# An antibody Fv against a cyanobacterial nucleotidyltransferase domain

A glutamate projects from a helix of the target, one turn from an isoleucine and an alanine, placing a negative charge beside a hydrophobic patch. The target is a nucleotidyltransferase domain-containing protein from Cyanophyceae, and the binder is an antibody Fv. All structures and binding outcomes here are computed predictions, and none comes from an experiment.

Target: MTNSIPYLDYWRKRQQRQQEYHQKLAKAAREKVQEIAELLIAEYPIQKIILFGSLVKGNFHAESDLDLAVAGIPESLYFEALAKVNHISDRPVDLKPLESLDEHFLKKVIATGECIYASDDSDTITGDYHRHQQ

Starting design: VH: EVQLVQSGAEVKKPGSSVKVSCKASGGIFSRYVISWVRQAPGQGLEWMGVITLIFGKIDYAQKFQGRVTITADESTSTAYMELSSLRSEDTAVYYCARSDNPIPLGGIAYWGQGTLVTVSS VL: NFMLTQPHSVSESPGKTVTISCTRSSGSSLRSFFQWYQQRPGSAPTTVIYRDTNRPSGVPDRFSGSIDSSSNSASLTISGLKTEDEADYYCQSFDRSVRAYVFGGGTKLTVL

Modelled complex:
């Protein structure tokens, strides 16, 4: 029984270091998401930004993309916005227009995502982005 | 209702430190951007630093870099600002200030009542 | 780092309209928003305009914010001036390049 205890301690410490590495990656990625959000909000008429995917789920690794759902970017400027955010990122940015998501995916993004910006300051997690245009 | 309640006034000697607390109520604490702003008697508003809680990012004004430490305790919904190596010119009212969005770009929505710190020998 | 410049003081009669300017110095081209804070004597500041043009709940609609087309200057306009509007007014923006809040020097509004 006792001969395996130093070996188990080695593997626990190794697993702990891997977890700390992934946490550092996630923290750096969240700082990049902040930079991307600031660019988008400053340069486009953004109504809402929702962070989703592995950063929110807690399983972010070296191969993970940055997943953002965004409302308010004019359709004619969407590829320009996509290019700008990918230019400032060290990893791929998946920028999805909330206005064009099907109902099932939209509900999933709202239910599981983290709202990091809304032009309506009273609702930073969920909200009806169409309300503000009326 | 959103409230920011700060710790009481303090009198300090030069060379000492002060730690001001700011207890936030209303909403989800981790969603806040908390700024610290001071105002010397008869003077304007001077920004000291900001914590963006959702991203765990702290940014300090260059003037205070090395003397100011901003921290937060999520379990008590309380932010702290500690200013070290106090001088008489640090006499001011110190405000905590909170955003309504998780990103600092939109500025301040709510202000604390202020904490007077007097530095005198 | 940019600086925000405001007039030191402005004055106007009750019922009239006043405009307070806030101009960003050269030194950063990154777009950001302007905010306006009101501070009555002996009180903490309160927010009257955020994100260029928006009023928080409870702020009268006689307070309005605007920006120029280059987004390098902002204005706070107060119409129908009341004696209770007598206060110091600060503009503020966020410098994205150095991640710093920048306050203007403040404008004392006197309502005669």
């Amino acid at each position: 029984m006792t001969n395996s205890i130093p070996y188990l301690d080695y593997w626990r410490k190794r697993q702990q270091r891997q977890q700390e590495y992934h946490q550092k990656l996630a923290k750096a990625a969240r700082e990049k998401v902040q930079e991307i959000a600031e660019l988008l909000i400053a340069e486009y008429p953004i109504q809402k930004i929702i962070l989703f995917g592995s950063l929110v789920k807690g399983n972010f690794h070296a191969e993970s993309d940055l997943d953002l759902a965004v409302a308010g970017i004019p359709e004619s400027l969407y590829f320009e916005a996509l290019a700008k955010v990918n230019h400032i990122s060290d990893r791929p940015v998946d920028l999805k227009p909330l206005e064009s998501l099907d109902e099932h995916f939209l509900k999933k993004v709202i239910a599981t995502g983290e709202c990091i910006y809304a032009s309506d300051d009273s609702d930073t997690i969920t909200g009806d982005y169409h309300r503000h245009q009326q | 209702e959103v409230q920011l309640v700060q710790s009481g006034a303090e009198v300090k000697k030069p060379g000492s430190s002060v730690k001001v607390s700011c207890k936030a109520s209303g909403g989800i604490f981790s969603r806040y951007v908390i700024s610290w702003v001071r105002q010397a008697p008869g003077q304007g508003l001077e920004w000291m630093g900001v914590i963006t809680l959702i991203f765990g990012k702290i940014d300090y004004a260059q003037k205070f870099q090395g003397r100011v430490t901003i921290t937060a305790d999520e379990s008590t919904s309380t932010a702290y600002m500690e200013l070290s190596s106090l001088r008489s010119e640090d006499t001011a009212v110190y405000y905590c200030a909170r955003s309504d969005n998780p990103i600092p770009l939109g500025g301040i929505a709510y202000w604390g009542q202020g904490t007077l710190v007097t530095v005198s020998s | 780092n940019f600086m925000l410049t405001q007039p030191h003081s402005v004055s106007e009669s009750p019922g009239k309209t006043v405009t307070i300017s806030c101009t960003r110095s050269s030194g950063s081209s990154l777009r950001s928003f302007f905010q306006w804070y009101q501070q009555r004597p002996g009180s903490a500041p309160t927010t009257v305009i955020y994100r260029d043009t928006n009023r928080p709940s409870g702020v009268p609609d006689r307070f309005s914010g605007s920006i120029d087309s280059s987004s390098n200057s902002a204005s706070l306009t107060i119409s129908g001036l009341k004696t209770e509007d007598e206060a110091d007014y600060y503009c503020q923006s966020f410098d994205r390049s150095v991640r710093a809040y920048v306050f203007g020097g403040g404008t004392k509004l006197t309502v005669l």

Numbering is sequential along each chain. Binder residues are marked heavy-chain or light-chain, and unmarked residues belong to the target. The glutamate, E38, initially meets heavy-chain I103 and L105 and light-chain R99. Each variant is built on the reference, the best design so far, and compared with it.

## The acidic residues of the site

The first variant is heavy-chain D100G/A109H, in CDR-H3. The aspartate lies against D121, while the alanine has no steady target contact. The pair is predicted to be highly favorable for binding and becomes the reference. The pose shifts, the glycine grazes T126, and heavy-chain I28 gains a backbone hydrogen bond to T126. The histidine finds no steady partner. Relief of repulsion between two carboxylates is a likely explanation, although neither mutation is tested alone.

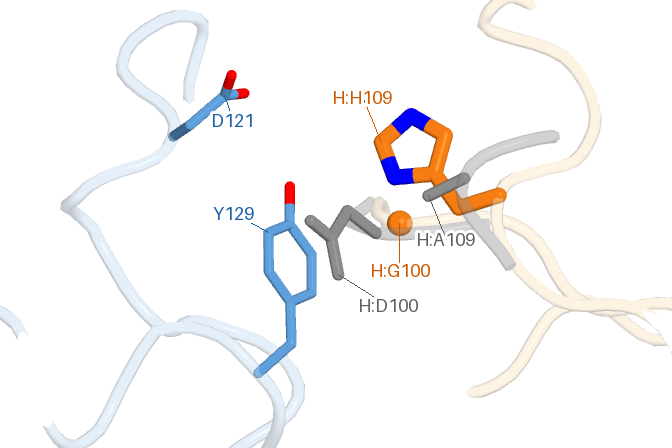
Heavy-chain D100G/A109H with D121 and Y129, showing old side chains in gray, new ones in orange and target residues in blue. In every panel, a dashed line is a polar contact in that particular model; some don't hold up in repeat predictions, and the text doesn't count them.

Heavy-chain K57R/light-chain F94R replaces a lysine resting on E31 and a phenylalanine that only brushes E38. All told, the variant is predicted to bind more strongly, and both mutations are carried forward. The heavy-chain arginine hydrogen-bonds to the E31 backbone, and the light-chain arginine takes over the E38 salt bridge from light-chain R99. Either polar contact could account for the gain.

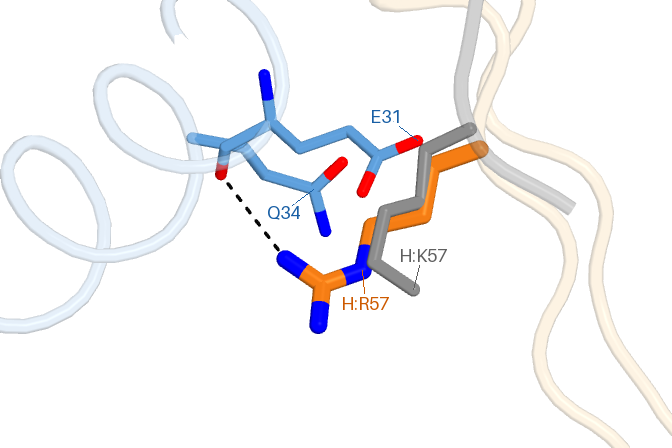
Heavy-chain K57R with target E31 and Q34.

## Along the strand

Light-chain R51Y changes a CDR-L2 arginine that hydrogen-bonds to Y117 and the S119 backbone. Set against the reference, this variant is a far weaker binder in the prediction. The tyrosine lies against Y117 but makes neither bond, and the pose shifts at the expense of CDR-H2 contacts. A long hydrogen-bond donor apparently helps hold this end of the strand.

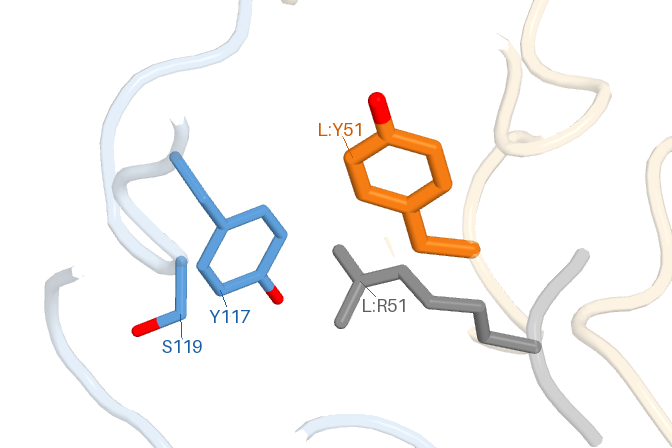
Light-chain R51Y with target Y117 and S119.

Heavy-chain I28T/P102F alters the isoleucine whose backbone pairs with T126 and a proline seated on I116 and I125. With these mutations, the binder is expected to bind much as before, and the reference stands. The threonine keeps the backbone bond and adds a hydrogen bond to D128. The phenylalanine leaves I125 and spreads over C115, I116, T124 and G127. Gains and losses may cancel.

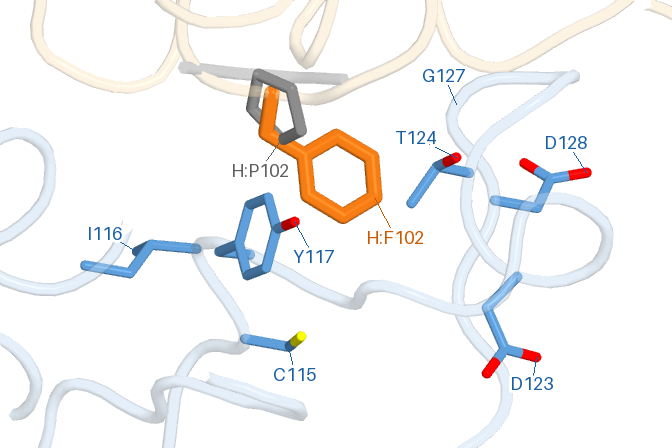
Heavy-chain P102F with target residues including C115, I116, T124 and G127.

## CDR-H2 and the helix

Heavy-chain F55W enlarges a ring nestled among R30, V33, Q34 and I116. The mutation is modelled as roughly neutral for binding and is not kept. In a shifted pose, the tryptophan contacts R30 and L51 and hydrogen-bonds to Q34, which may offset the packing it gives up.

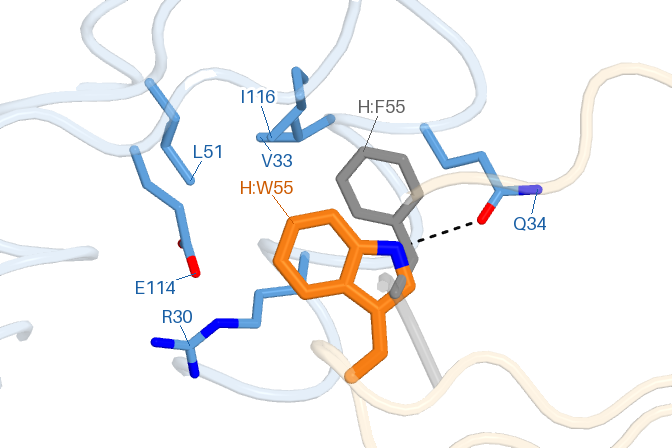
Heavy-chain F55W with target R30, V33, Q34, L51, E114 and I116.

Heavy-chain G56H/R57Y replaces a glycine whose backbone bonds to K27 and the arginine on E31. Overall, the variant is computed to bind more weakly. The histidine scarcely reaches K27, and the tyrosine touches E31 without a hydrogen bond. The cost could lie in the lost bonds, the lost positive charge or a stiffer loop.

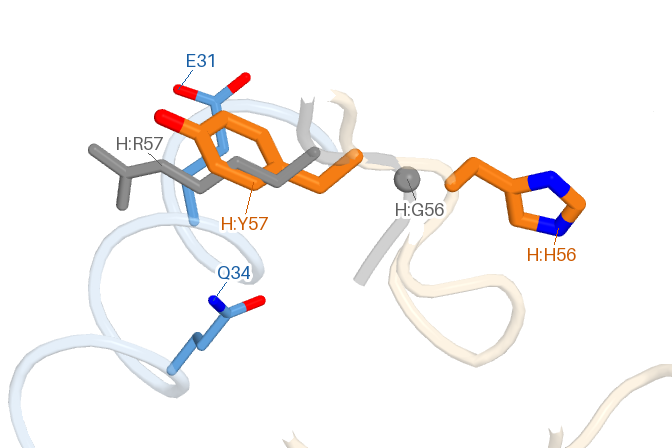
Heavy-chain G56H/R57Y with target E31 and Q34.

Heavy-chain F55I puts a branched aliphatic side chain in place of the ring among R30, V33, Q34 and I116. The variant is a weaker predicted binder than the reference. The isoleucine touches only the helix, at K27, R30, E31 and Q34. Tryptophan also gives up V33 and I116 with no clear penalty, so a broad aromatic surface may matter more than those particular contacts.

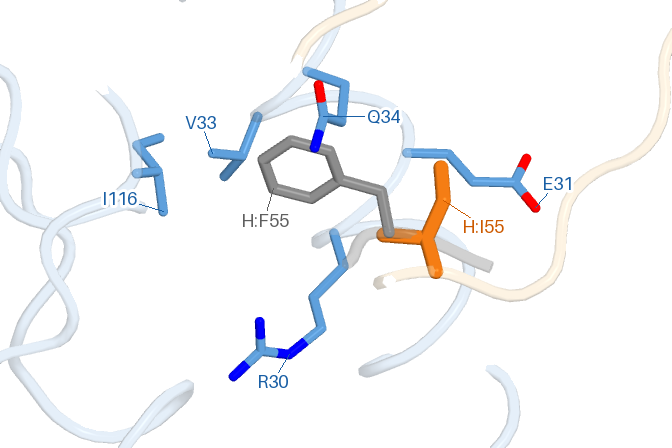
Heavy-chain F55I with target R30, E31, V33, Q34 and I116.

## The flanking loops and CDR-H3

Heavy-chain R31N/P102F changes an arginine bonded to the C115 backbone, together with the proline on I116 and I125. With this pair, the binder is expected to bind less avidly. The asparagine only skims G127 and R131, and the phenylalanine rests on C115 and I116. Since the same phenylalanine is tolerated alongside heavy-chain I28T, suspicion falls on the loss of the arginine, though no variant isolates it.

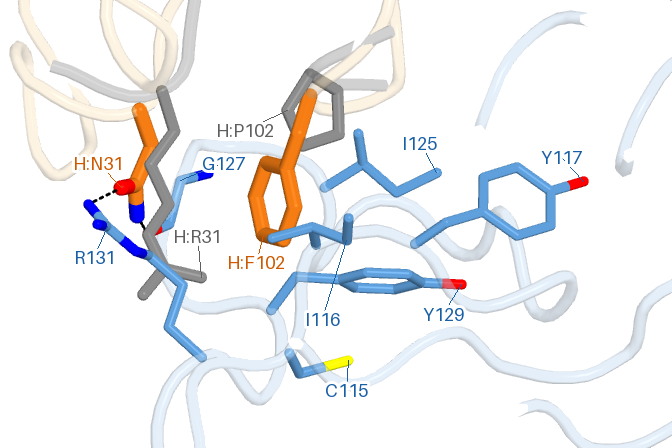
Heavy-chain R31N/P102F with target residues including C115, I116, G127 and R131.

Heavy-chain Y110I/light-chain R96Y replaces a tyrosine in marginal contact with D123 and an arginine that lies on A42 and forms a salt bridge with E43. The combination is predicted to be very unfavorable for binding. The isoleucine has no steady partner, and the new tyrosine meets E38 and A42 but cannot pair charges with E43. That loss is a plausible cause, although the heavy-chain mutation may contribute.

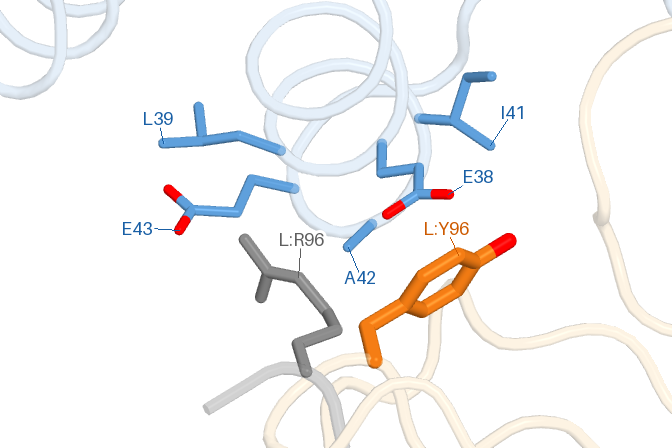
Light-chain R96Y with target E38, L39, I41, A42 and E43.

Heavy-chain N101S shortens a side chain that leans on Y117. On balance, the modelled variant binds about as well as the reference, which is retained. The serine hardly touches Y117, but the pose shifts and heavy-chain I103 reaches E38, perhaps in compensation.

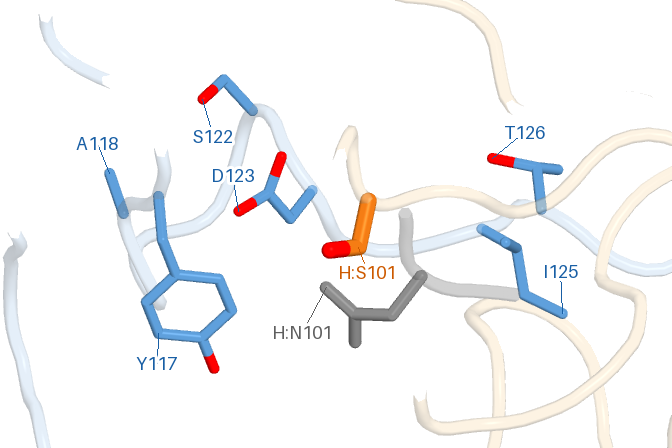
Heavy-chain N101S with target residues including Y117, A118 and S122.

Heavy-chain I28H/R98Y changes two neighbors of T126, the first bonded to it through the backbone and the second only just in contact. Compared with the reference, the variant is predicted to be an equivalent binder and is not adopted. Neither new residue holds a steady contact. In the shifted pose, heavy-chain Y110 meets D128 and light-chain T46 meets Y129, which may make up the difference.

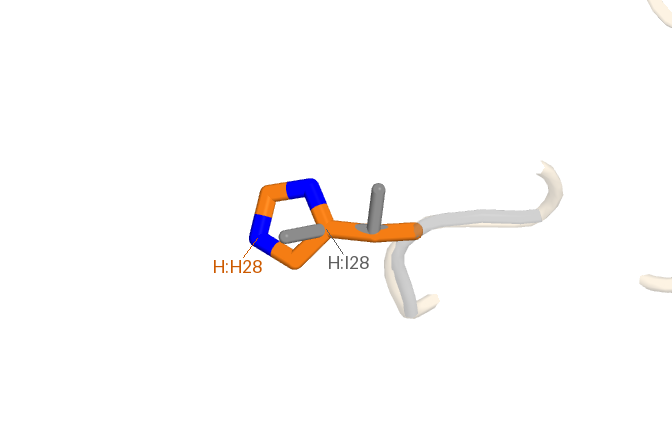
Heavy-chain I28H, with the old binder laid onto the new pose and no target residue close enough to draw.

Heavy-chain P102L changes only the proline on I116 and I125. With leucine there, the binder is expected to bind far less avidly. The leucine keeps I116 and loses I125. Phenylalanine also loses I125, yet is tolerated in one pairing, so the contacts alone do not explain the drop. The constraint that proline places on the loop may play a part.

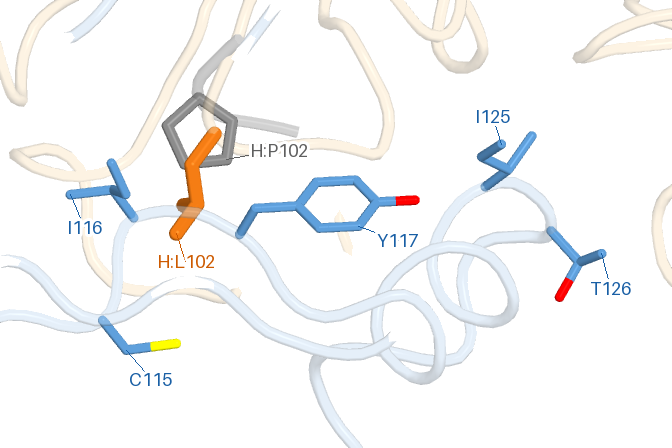
Heavy-chain P102L with target C115, I116, Y117, I125 and T126.

Heavy-chain G27Y/light-chain R31F puts aromatic rings in place of a glycine that grazes T126 and G127 and an arginine that grazes A42. The pair is computed to be strongly unfavorable for binding. Neither ring finds a steady partner, the pose shifts, and heavy-chain R31 loses its bond to C115. The original contacts are so slight that an indirect effect, perhaps on loop shape or charge, seems likely.

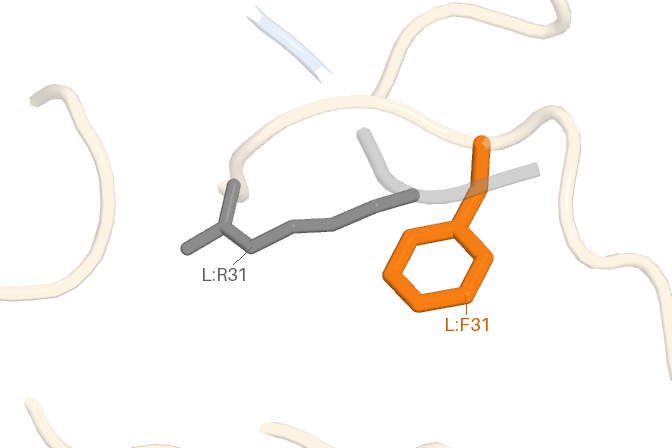
Light-chain R31F, with the old binder laid onto the new pose and no target residue close enough to draw.

## CDR-L3 and the helical glutamate

Light-chain R94Y replaces the arginine that lies against E38 and forms a salt bridge with it. All told, the variant is predicted to bind more strongly, and it becomes the reference. The tyrosine keeps the packing and hydrogen-bonds to E38. Elsewhere, heavy-chain N101 and Y110 gain hydrogen bonds to A118 and D123, respectively, while heavy-chain R31 releases C115. The starting phenylalanine hardly reaches E38, which suggests that a hydroxyl lets the ring engage the glutamate without any need for a positive charge.

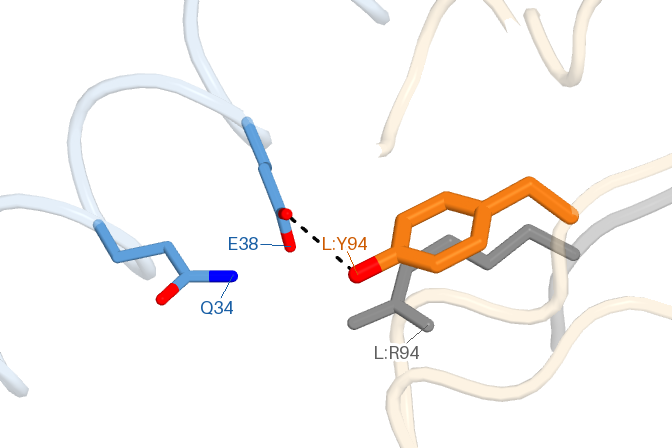
Light-chain R94Y with target Q34 and E38.

## CDR-H3 and the segment beyond the strand

Heavy-chain R98H alters an arginine that now hydrogen-bonds to T126 and forms a salt bridge with D128. Set against the new reference, the variant is a weaker predicted binder. Histidine keeps a bond to T126 but, being shorter and mostly uncharged, does not pair with D128. The salt bridge probably matters, which would also explain why tyrosine is tolerated here in the earlier reference, where there is no bridge to lose.

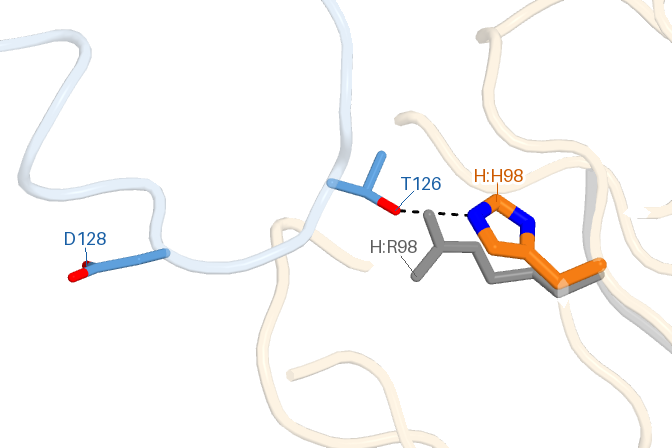
Heavy-chain R98H with target T126 and D128.

Heavy-chain P102W replaces the proline, now seated on I116, I125 and T126. With this mutation, the binder is expected to bind much less avidly. The tryptophan lies along the strand from C115 to A118, the pose shifts, and heavy-chain I28 loses its hold on T126. The indole appears to gain strand contacts at the expense of the segment beyond.

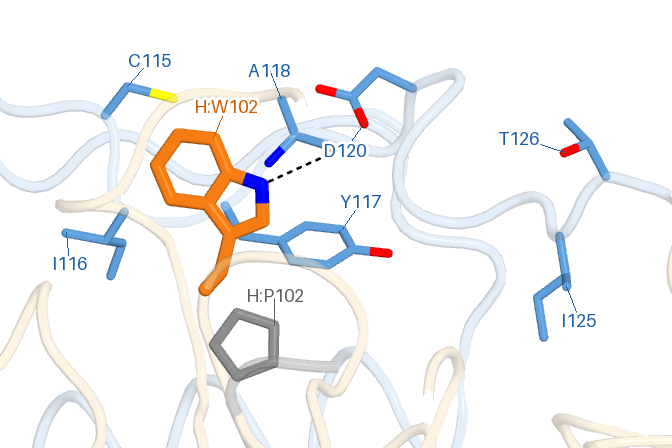
Heavy-chain P102W with target C115 to A118, D120, I125 and T126.

## The whole interface

The best design carries heavy-chain K57R/D100G/A109H and light-chain F94Y. It is predicted to bind far better than the starting design, and its interface is modelled with confidence.

Final design: VH: EVQLVQSGAEVKKPGSSVKVSCKASGGIFSRYVISWVRQAPGQGLEWMGVITLIFGRIDYAQKFQGRVTITADESTSTAYMELSSLRSEDTAVYYCARSGNPIPLGGIHYWGQGTLVTVSS VL: NFMLTQPHSVSESPGKTVTISCTRSSGSSLRSFFQWYQQRPGSAPTTVIYRDTNRPSGVPDRFSGSIDSSSNSASLTISGLKTEDEADYYCQSYDRSVRAYVFGGGTKLTVL

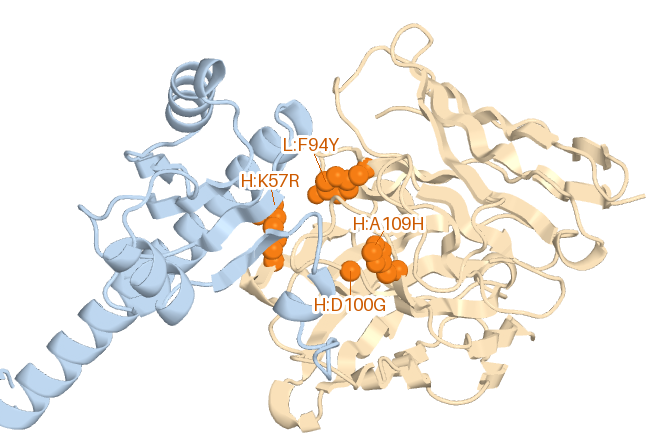
The final complex, with the target in pale blue, the binder in pale orange and side chains that differ from the start as orange spheres.

Along the helix, the predictions favor polar partners for the glutamates: heavy-chain R57 for E31, light-chain Y94 for E38 and light-chain R96 for E43, although those two arginines are varied only in pairs of mutations. They also favor an aromatic residue at heavy-chain 55, while heavy-chain L105 and light-chain F33 cover the hydrophobic I41.

Along the strand and beyond, they favor light-chain R51 for the S119 backbone, a compact proline at heavy-chain 102 against I116 and I125, and heavy-chain R98 for D128. Glycine at heavy-chain 100 is favored together with histidine at heavy-chain 109, and heavy-chain 101 accepts asparagine or serine. The predictions argue against a carboxylate beside D121, leucine or tryptophan at heavy-chain 102, and aromatic substitutions that give up a hydrogen bond or salt bridge for packing alone.